# A helical minibinder at the surface of an Erysipelotrichaceae protein

The target was a cytoplasmic protein from Erysipelotrichaceae.

Target sequence: MVTDKLEKLKERINNPDFLNNKGLSNEVGIHVFCYDPKEEMIVKDFVRRLKNDHSLNCHIVEFDLYKSFLKALENEGILDEVAEVEREVSKEELLDSLDTDLEALMEAAEIGDLELGKDLLLLTGIGDVFPFVRAHYVLNALQQEVEVPVIAFYPGTYNGRDLKLFNKIDDKNYYRAFSLF

Starting binder sequence: MPDILHYYTLRVVDRMEGDEEELEEFLMNLFFKAFAFIKEKKEEGDISEEELEEKLDEFLKKKVDEFLEKQ

Predicted complex (target, then binder):
């Protein structure tokens, strides 16, 4: 039951050892919480409630990839230039016009400095932003950019090596994350 | 909007029999077509949020059904 796992997650994030990346051998705590894609609304509601829960021992910072992507497109004026409903554009042409670097996405999300032991970064919107931004790219980049624990809410499966979005789409390998539950 | 697109993305992925490249290209185009559709409907006159969502859903359903029929 995803609700049972979410309750256990809430316990885990209040633990100071978790918040300080203890027991990870100098690695940043990049954690993946997998769920059935059909449970997306339950997970989204849980994240919303966490952000509003003032009893937590940590400060929740949400990095919603979809909202960040939309903001980045707005900042570049790309959404204003959408011309015709019926026009088809190749994948290569679309990707050439987009800036989906982590720094651009984090700037669009207005994510500032994060404090180890206090801030917890929640990576959300992974399913919503598909296929524009892939989870393995963001996880690899975050590993280099942040020192705080990260929980990626992944609508699919992760076995410690292979990411499979929506239980069907092979993502690239990512070895540096811990699977939660 | 992300919830409506998410629903149709899952529907397409679940029934995928074709090339992932073709799937990704379709979904990228569907995203921009949705925004173009919204812009077009708002420019045609006043429309309630509920009516816009209903028309958007019908538009997306048609595009997804057409794509899946070709698979």
């Amino acid at each position: 039951m995803v609700t049972d796992k979410l309750e256990k997650l809430k316990e885990r994030i209040n633990n100071p050892d978790f918040l300080n990346n203890k027991g990870l051998s100098n690695e940043v705590g990049i954690h993946v919480f997998c769920y059935d894609p059909k449970e997306e609304m339950i997970v989204k509601d849980f994240v919303r409630r966490l952000k509003n829960d003032h009893s937590l021992n940590c400060h929740i910072v949400e990095f919603d990839l979809y909202k960040s992507f939309l903001k980045a497109l707005e900042n570049e004026g790309i959404l204003d230039e959408v011309a015709e409903v019926e026009r088809e554009v190749s994948k290569e042409e679309l990707l050439d016009s987009l800036d989906t670097d982590l720094e651009a996405l984090m700037e669009a999300a207005e994510i500032g400095d994060l404090e180890l032991g206090k801030d917890l970064l929640l990576l959300t919107g992974i399913g919503d932003v598909f296929p524009f931004v892939r989870a393995h790219y963001v996880l690899n980049a975050l590993q280099q950019e942040v020192e705080v624990p990260v929980i990626a809410f992944y609508p699919g499966t992760y076995n410690g090596r292979d990411l499979k979005l929506f239980n069907k789409i092979d993502d690239k390998n990512y070895y540096r994350a811990f699977s939660l539950f | 909007m992300p919830d409506i697109l998410h629903y149709y993305t899952l529907r397409v992925v679940d029934r995928m029999e074709g090339d992932e490249e073709e799937l990704e290209e379709f979904l990228m185009n569907l995203f921009f077509k949705a925004f173009a559709f919204i812009k077009e409907k708002k420019e045609e006159g006043d429309i309630s949020e509920e009516e816009l969502e209903e028309k958007l859903d019908e538009f997306l359903k048609k595009k997804v059904d057409e794509f899946l029929e070709k698979q």

All structures and binding effects described here were predicted by computation, not measured in a laboratory.

## Helix 1 and the start of helix 2

The first round combined P2L, E20L and L27F. Binder P2, in helix 1, rested on target Y66 and D128; in helix 2, E20 touched target I169 and L27 lay against target F130 and P131. Owing to these swaps, the complex was predicted to weaken, and they were dropped. The new leucines kept the old partners, but F27 lost target F130. Its rigid ring may have fitted less well than leucine, though no swap was isolated.

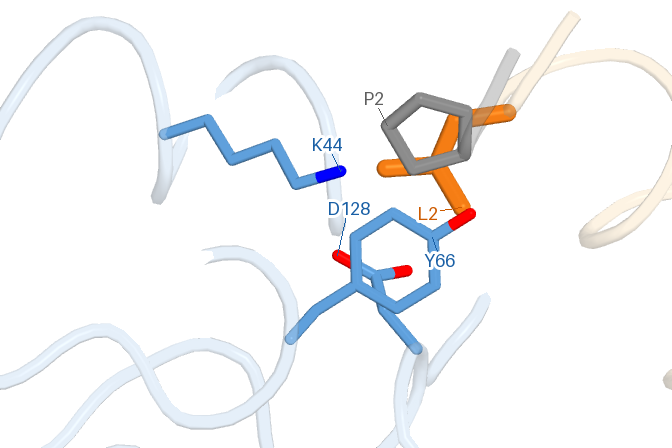
P2L beside target K44, Y66 and D128, with the old side chain gray, the new one orange and target residues blue. Each close-up shows one of several predicted models, with close polar atoms joined by dashes; the description keeps to bonds found in a majority of the models.

Round 2 tried P2L, L10I and V13I, all in helix 1. Binder P2 touched target Y66 and D128, L10 met target P37 and F166, and V13 nestled against target F166, K168 and I169. The takeaway was that predicted binding deteriorated. Binder I13 reached target F130 but stopped packing against K168, while I10 lost target P37 and L2 lost target D128. With greasy character preserved, altered shape was the likelier cause.

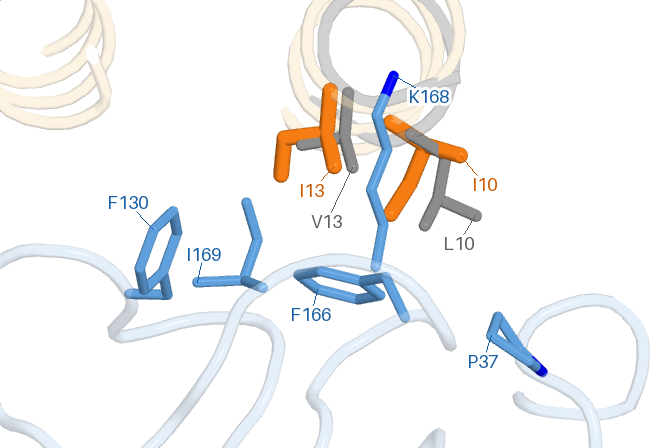
V13I and L10I with target P37, F130, F166, K168 and I169.

## The middle of helix 2

Round 3 made the single swap N29S, replacing an asparagine hydrogen-bonded to the backbone of target V89. In summary, the predicted change was neutral, and the starting design stayed. The shorter serine only grazed target E86 and K91, while binder K33 gained a salt bridge to target E86. The original hydrogen bond was apparently dispensable, or its loss was offset.

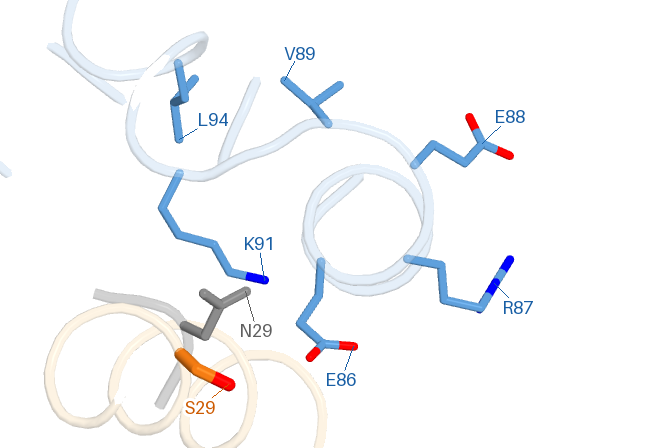
N29S near target E86, R87, E88, V89, K91 and L94.

Round 4 tested F32L. Binder F32 sat among target L73, V82, L94 and F132. The modeled complex suggested looser binding than in the best design so far. Leucine no longer reached target L73, and the neighboring binder F31 lost target Y66 and F69. In this setting, the larger ring probably filled the hydrophobic patch better and steadied its neighbor.

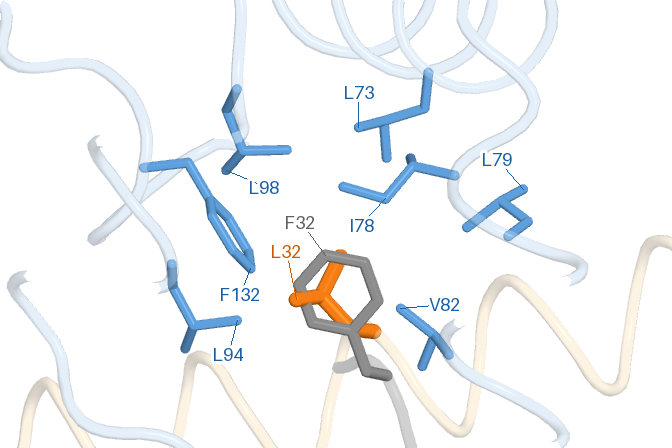
F32L among target L73, I78, L79, V82, L94, L98 and F132.

Round 5 brought together E24Q, N29V and A36L. Binder E24 formed salt bridges with target K91 and R134 and touched P131, N29 bonded to the backbone of target V89, and A36 met target V85. Given these swaps, the variant was expected to fall far short of the best design so far. Neutral Q24 lost the salt bridges, V29 merely brushed target L94, and L36 found no new partner. Since serine had been tolerated at position 29, the missing charge seemed a better explanation than the missing hydrogen bond, although the bulk of L36 could also have mattered.

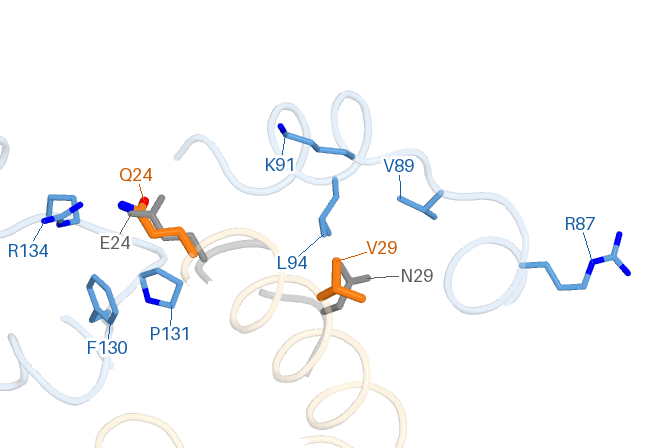
E24Q and N29V with target R87, V89, K91, L94, F130, P131 and R134.

## Helix 1 beside target Y66 and D128

Round 6 examined P2I, at the proline lying on target Y66 and D128. With this swap, the complex was predicted to hold together much as before, and proline was retained. Isoleucine touched the same residues. Binder D3 lost its salt bridge to target K44, as it had in rounds 1 and 2, so that loss alone probably did not explain those setbacks.

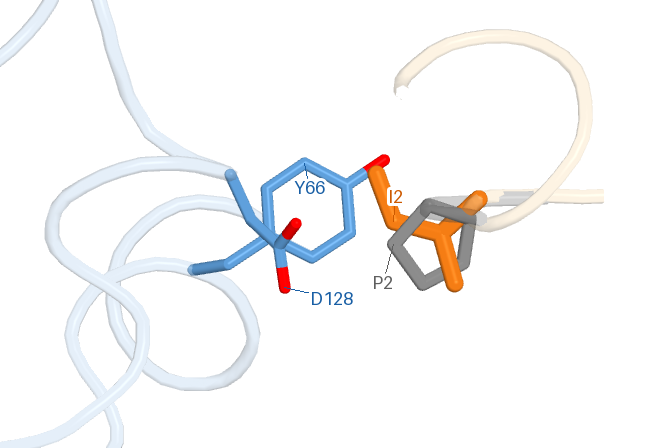
P2I against target Y66 and D128.

Round 7 introduced T9K, where the binder's threonine leaned on target F166. Here the takeaway was that predicted binding improved, and the variant became the best design so far. Lysine hydrogen-bonded to the backbone of target G127, D128 and F130. Its long chain evidently carried a charged amino group to carbonyl oxygens beyond threonine's reach. Such oxygens bear partial negative charge and can hold a lysine much as an acidic side chain does.

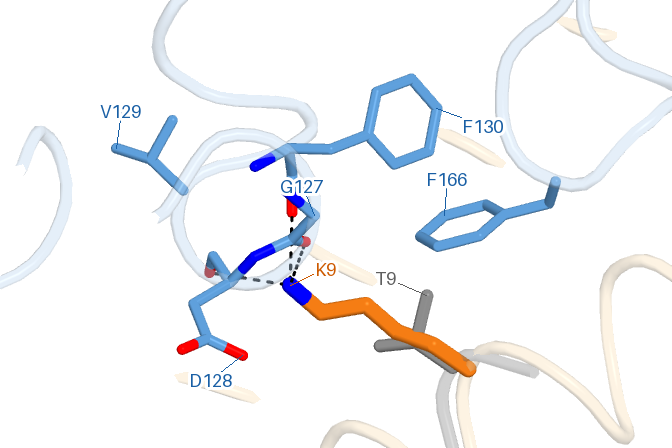
T9K with target G127, D128, V129, F130 and F166.

Round 8 applied M1L, K9A and E25M to that design. Binder M1 scarcely met target Y66, K9 held its backbone hydrogen bonds, and E25 in helix 2 touched target S90 and K91, bonding to the latter's backbone. The summary was a large predicted setback. L1 remained marginal, and neither A9 nor M25 kept a lasting contact. Removing the lysine probably contributed, given round 7, but its share could not be separated from that of E25M.

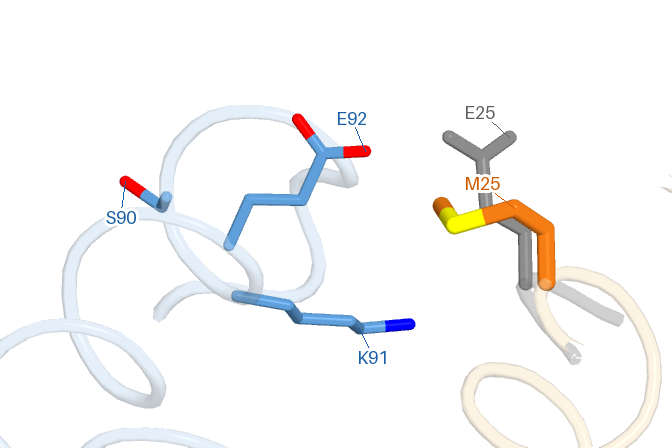
E25M near target S90, K91 and E92.

## The aromatic face of helix 2

Round 9 tried F35I, at a binder ring that now rested only on target L79. The modeled complex suggested essentially unchanged binding, so F35 stayed. Isoleucine also met target L79, implying that a smaller hydrophobic group could supply this modest contact.

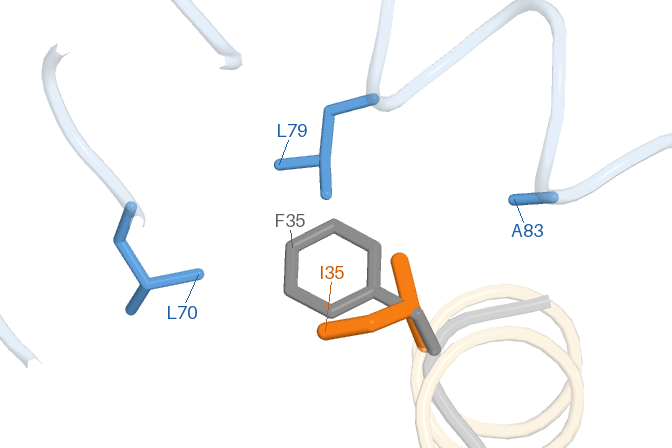
F35I with target L70, L79 and A83.

Round 10 combined E25Y, F32Y and K33P. Binder E25 engaged target S90 and K91, F32 lay among target L73, L79, V82, L94 and F132, and K33 paired with target E88. Given this combination, the variant was expected to bind far less well than the best design so far. Both tyrosines kept the old packing partners, Y32 adding target L98, but P33 lost the salt bridge. Proline lacks the amide hydrogen that a helix needs and may have distorted helix 2. Placing the Y32 hydroxyl in greasy surroundings could have added to the cost.

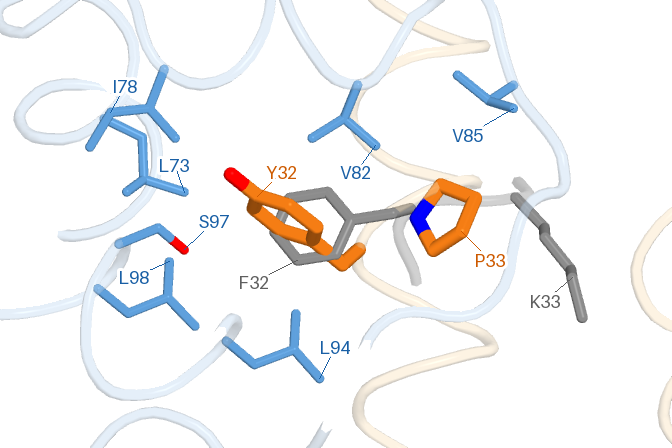
F32Y and K33P with target L73, I78, V82, V85, L94, S97 and L98.

## Around target P37 and the hydrophobic patch

Round 11 made H6Y, E20Q and N29S. Binder H6 bonded to the backbone of target P37 and touched E40, E20 hardly reached target I169 and D170, and N29 met target E88 and the V89 backbone. Owing to these swaps, the complex was predicted to strengthen, and all were carried forward.

Binder Y6 kept the backbone bond, added a hydrogen bond to target E40, and packed against target P37, G127 and F166. Next to it, binder Y7 engaged target K38 and M41. Q20 settled on target I169, while S29 made little contact. Tyrosine's blend of broad ring and polar tip was the most plausible source of the gain, but it was not tested alone.

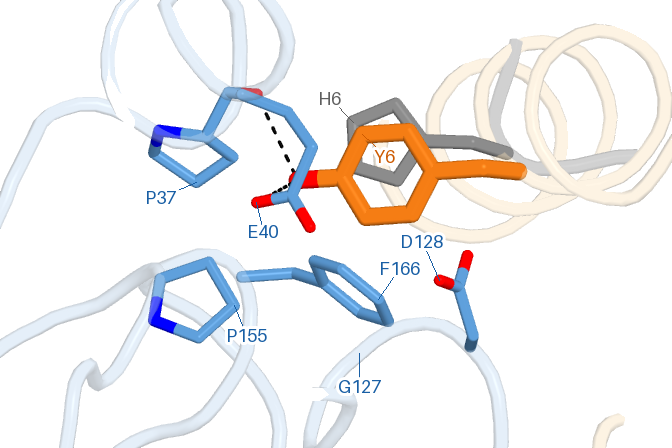
H6Y with target P37, E40, G127, D128, P155 and F166.

Round 12 tested Y7F. Binder Y7 lay on target K38 and M41 and hydrogen-bonded to the K38 backbone. The takeaway was that predicted binding held steady, and tyrosine stayed. Phenylalanine preserved the packing without the bond, suggesting that the hydroxyl added little. A bond to the target can do little more than replace a bond to water.

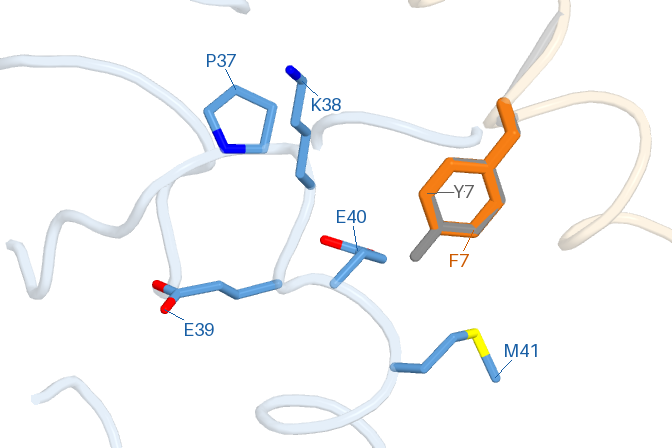
Y7F beside target P37, K38, E39, E40 and M41.

Round 13 joined L10V, E24I and F31Y. Binder L10 touched target P37, K38 and F166; E24 met target F130 and P131 and paired with R134; F31 sat among target Y66, F69, L70, L73 and F132. In summary, this was a predicted setback. V10 lost target K38, and I24 kept only target P131. Y31 bonded to the backbone of target D128 but gave up F69, L70 and L73. Its hydroxyl may have drawn the ring off the hydrophobic patch, though the lost salt bridge and shorter valine were also candidates.

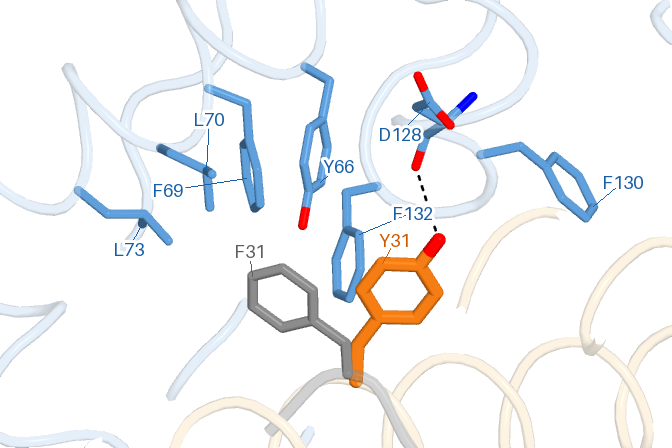
F31Y with target Y66, F69, L70, L73, D128, F130 and F132.

## Along helix 2 toward its C-terminal end

Round 14 tried E25D, F32L and F35H. Binder E25 now lay near the similarly charged target E92, F32 touched target V85, E86, K91 and F132, and F35 met target L70, L79 and V82. The modeled complex suggested binding on a par with the best design so far, which was retained. D25 drew away from target E92, L32 met target L73 and F132, and H35 hydrogen-bonded to target Y66. F32L had hurt in round 4, so either its companions compensated or the shifted setting of position 32 made the ring less important.

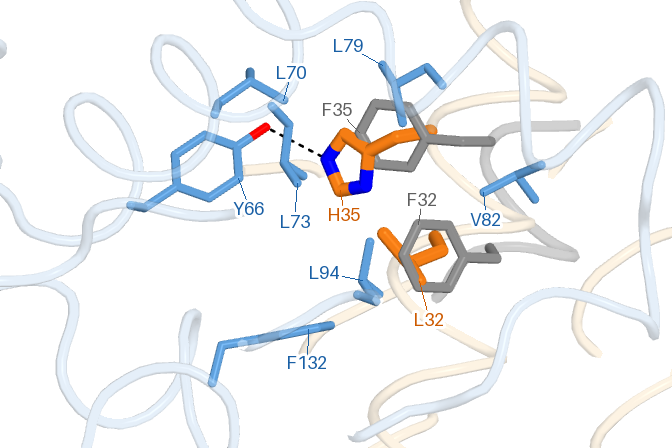
F32L and F35H with target Y66, L70, L73, L79, V82, L94 and F132.

Round 15 made K42R, at a binder lysine with no persistent target contact. Given this swap, the variant was expected to equal the best design so far, and lysine stayed. Arginine found no partner either, as might be anticipated for a like-for-like charge away from the interface.

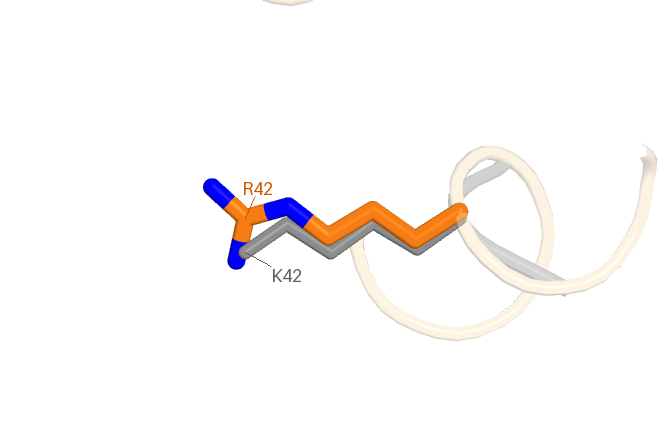
K42R, with no target residue near enough to be drawn.

Round 16 tested F35H alone, replacing the ring that touched target L70, L79 and V82. With this swap, the complex was predicted to remain about as stable, and it was not adopted. Histidine kept target V82 and bonded to target Y66 but lost the leucines. The polar gain may have balanced the hydrophobic loss, or, as F35I also suggested, this position was simply tolerant.

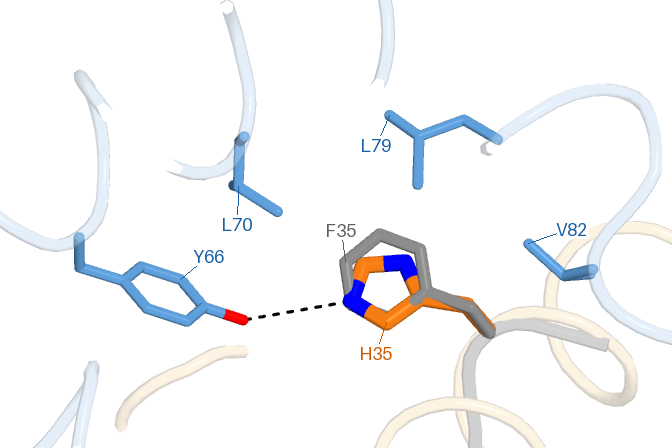
F35H with target Y66, L70, L79 and V82.

## The interface as a whole

The best design overall came from round 11 and carried H6Y, T9K, E20Q and N29S. It was predicted to bind better than the starting design, with a confidently modeled interface.

Final binder sequence: MPDILYYYKLRVVDRMEGDQEELEEFLMSLFFKAFAFIKEKKEEGDISEEELEEKLDEFLKKKVDEFLEKQ

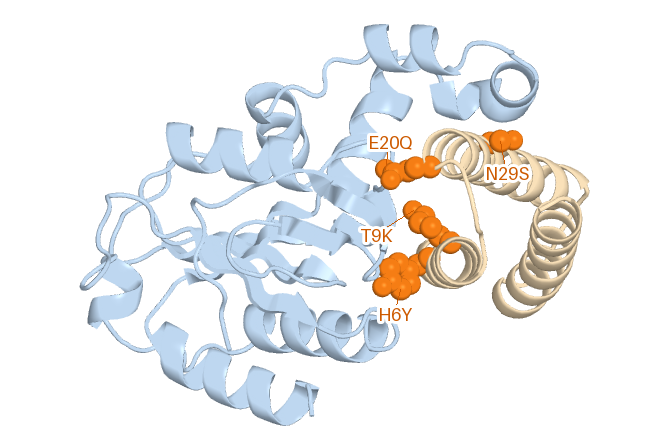
The final complex, with the target pale blue, the binder pale orange and side chains that differ from the start as orange spheres.

On binder helix 1, the predictions favored lysine at position 9, reaching the backbone of target G127, D128 and F130; this was the only gain traced to a single swap. They also favored the combination containing Y6, beside target P37, E40 and F166. L10 and V13 covered target F166 and nearby residues, and either aromatic ring tried at position 7 suited target K38 and M41.

On helix 2, the predictions favored a hydrophobic face of L27, M28, F31 and F32 against the target patch around Y66, L70, P131 and F132, flanked by an acidic E24 for target R134. Position 32 was safest as phenylalanine. Positions 2, 29, 35 and 42 tolerated the single swaps tried, without predicted gain.

The changes to avoid, mostly inferred from combined swaps, were shortening K9, removing the charge of E24, replacing L10 with isoleucine or valine, adding hydroxyls to F31 or F32, and placing proline within helix 2.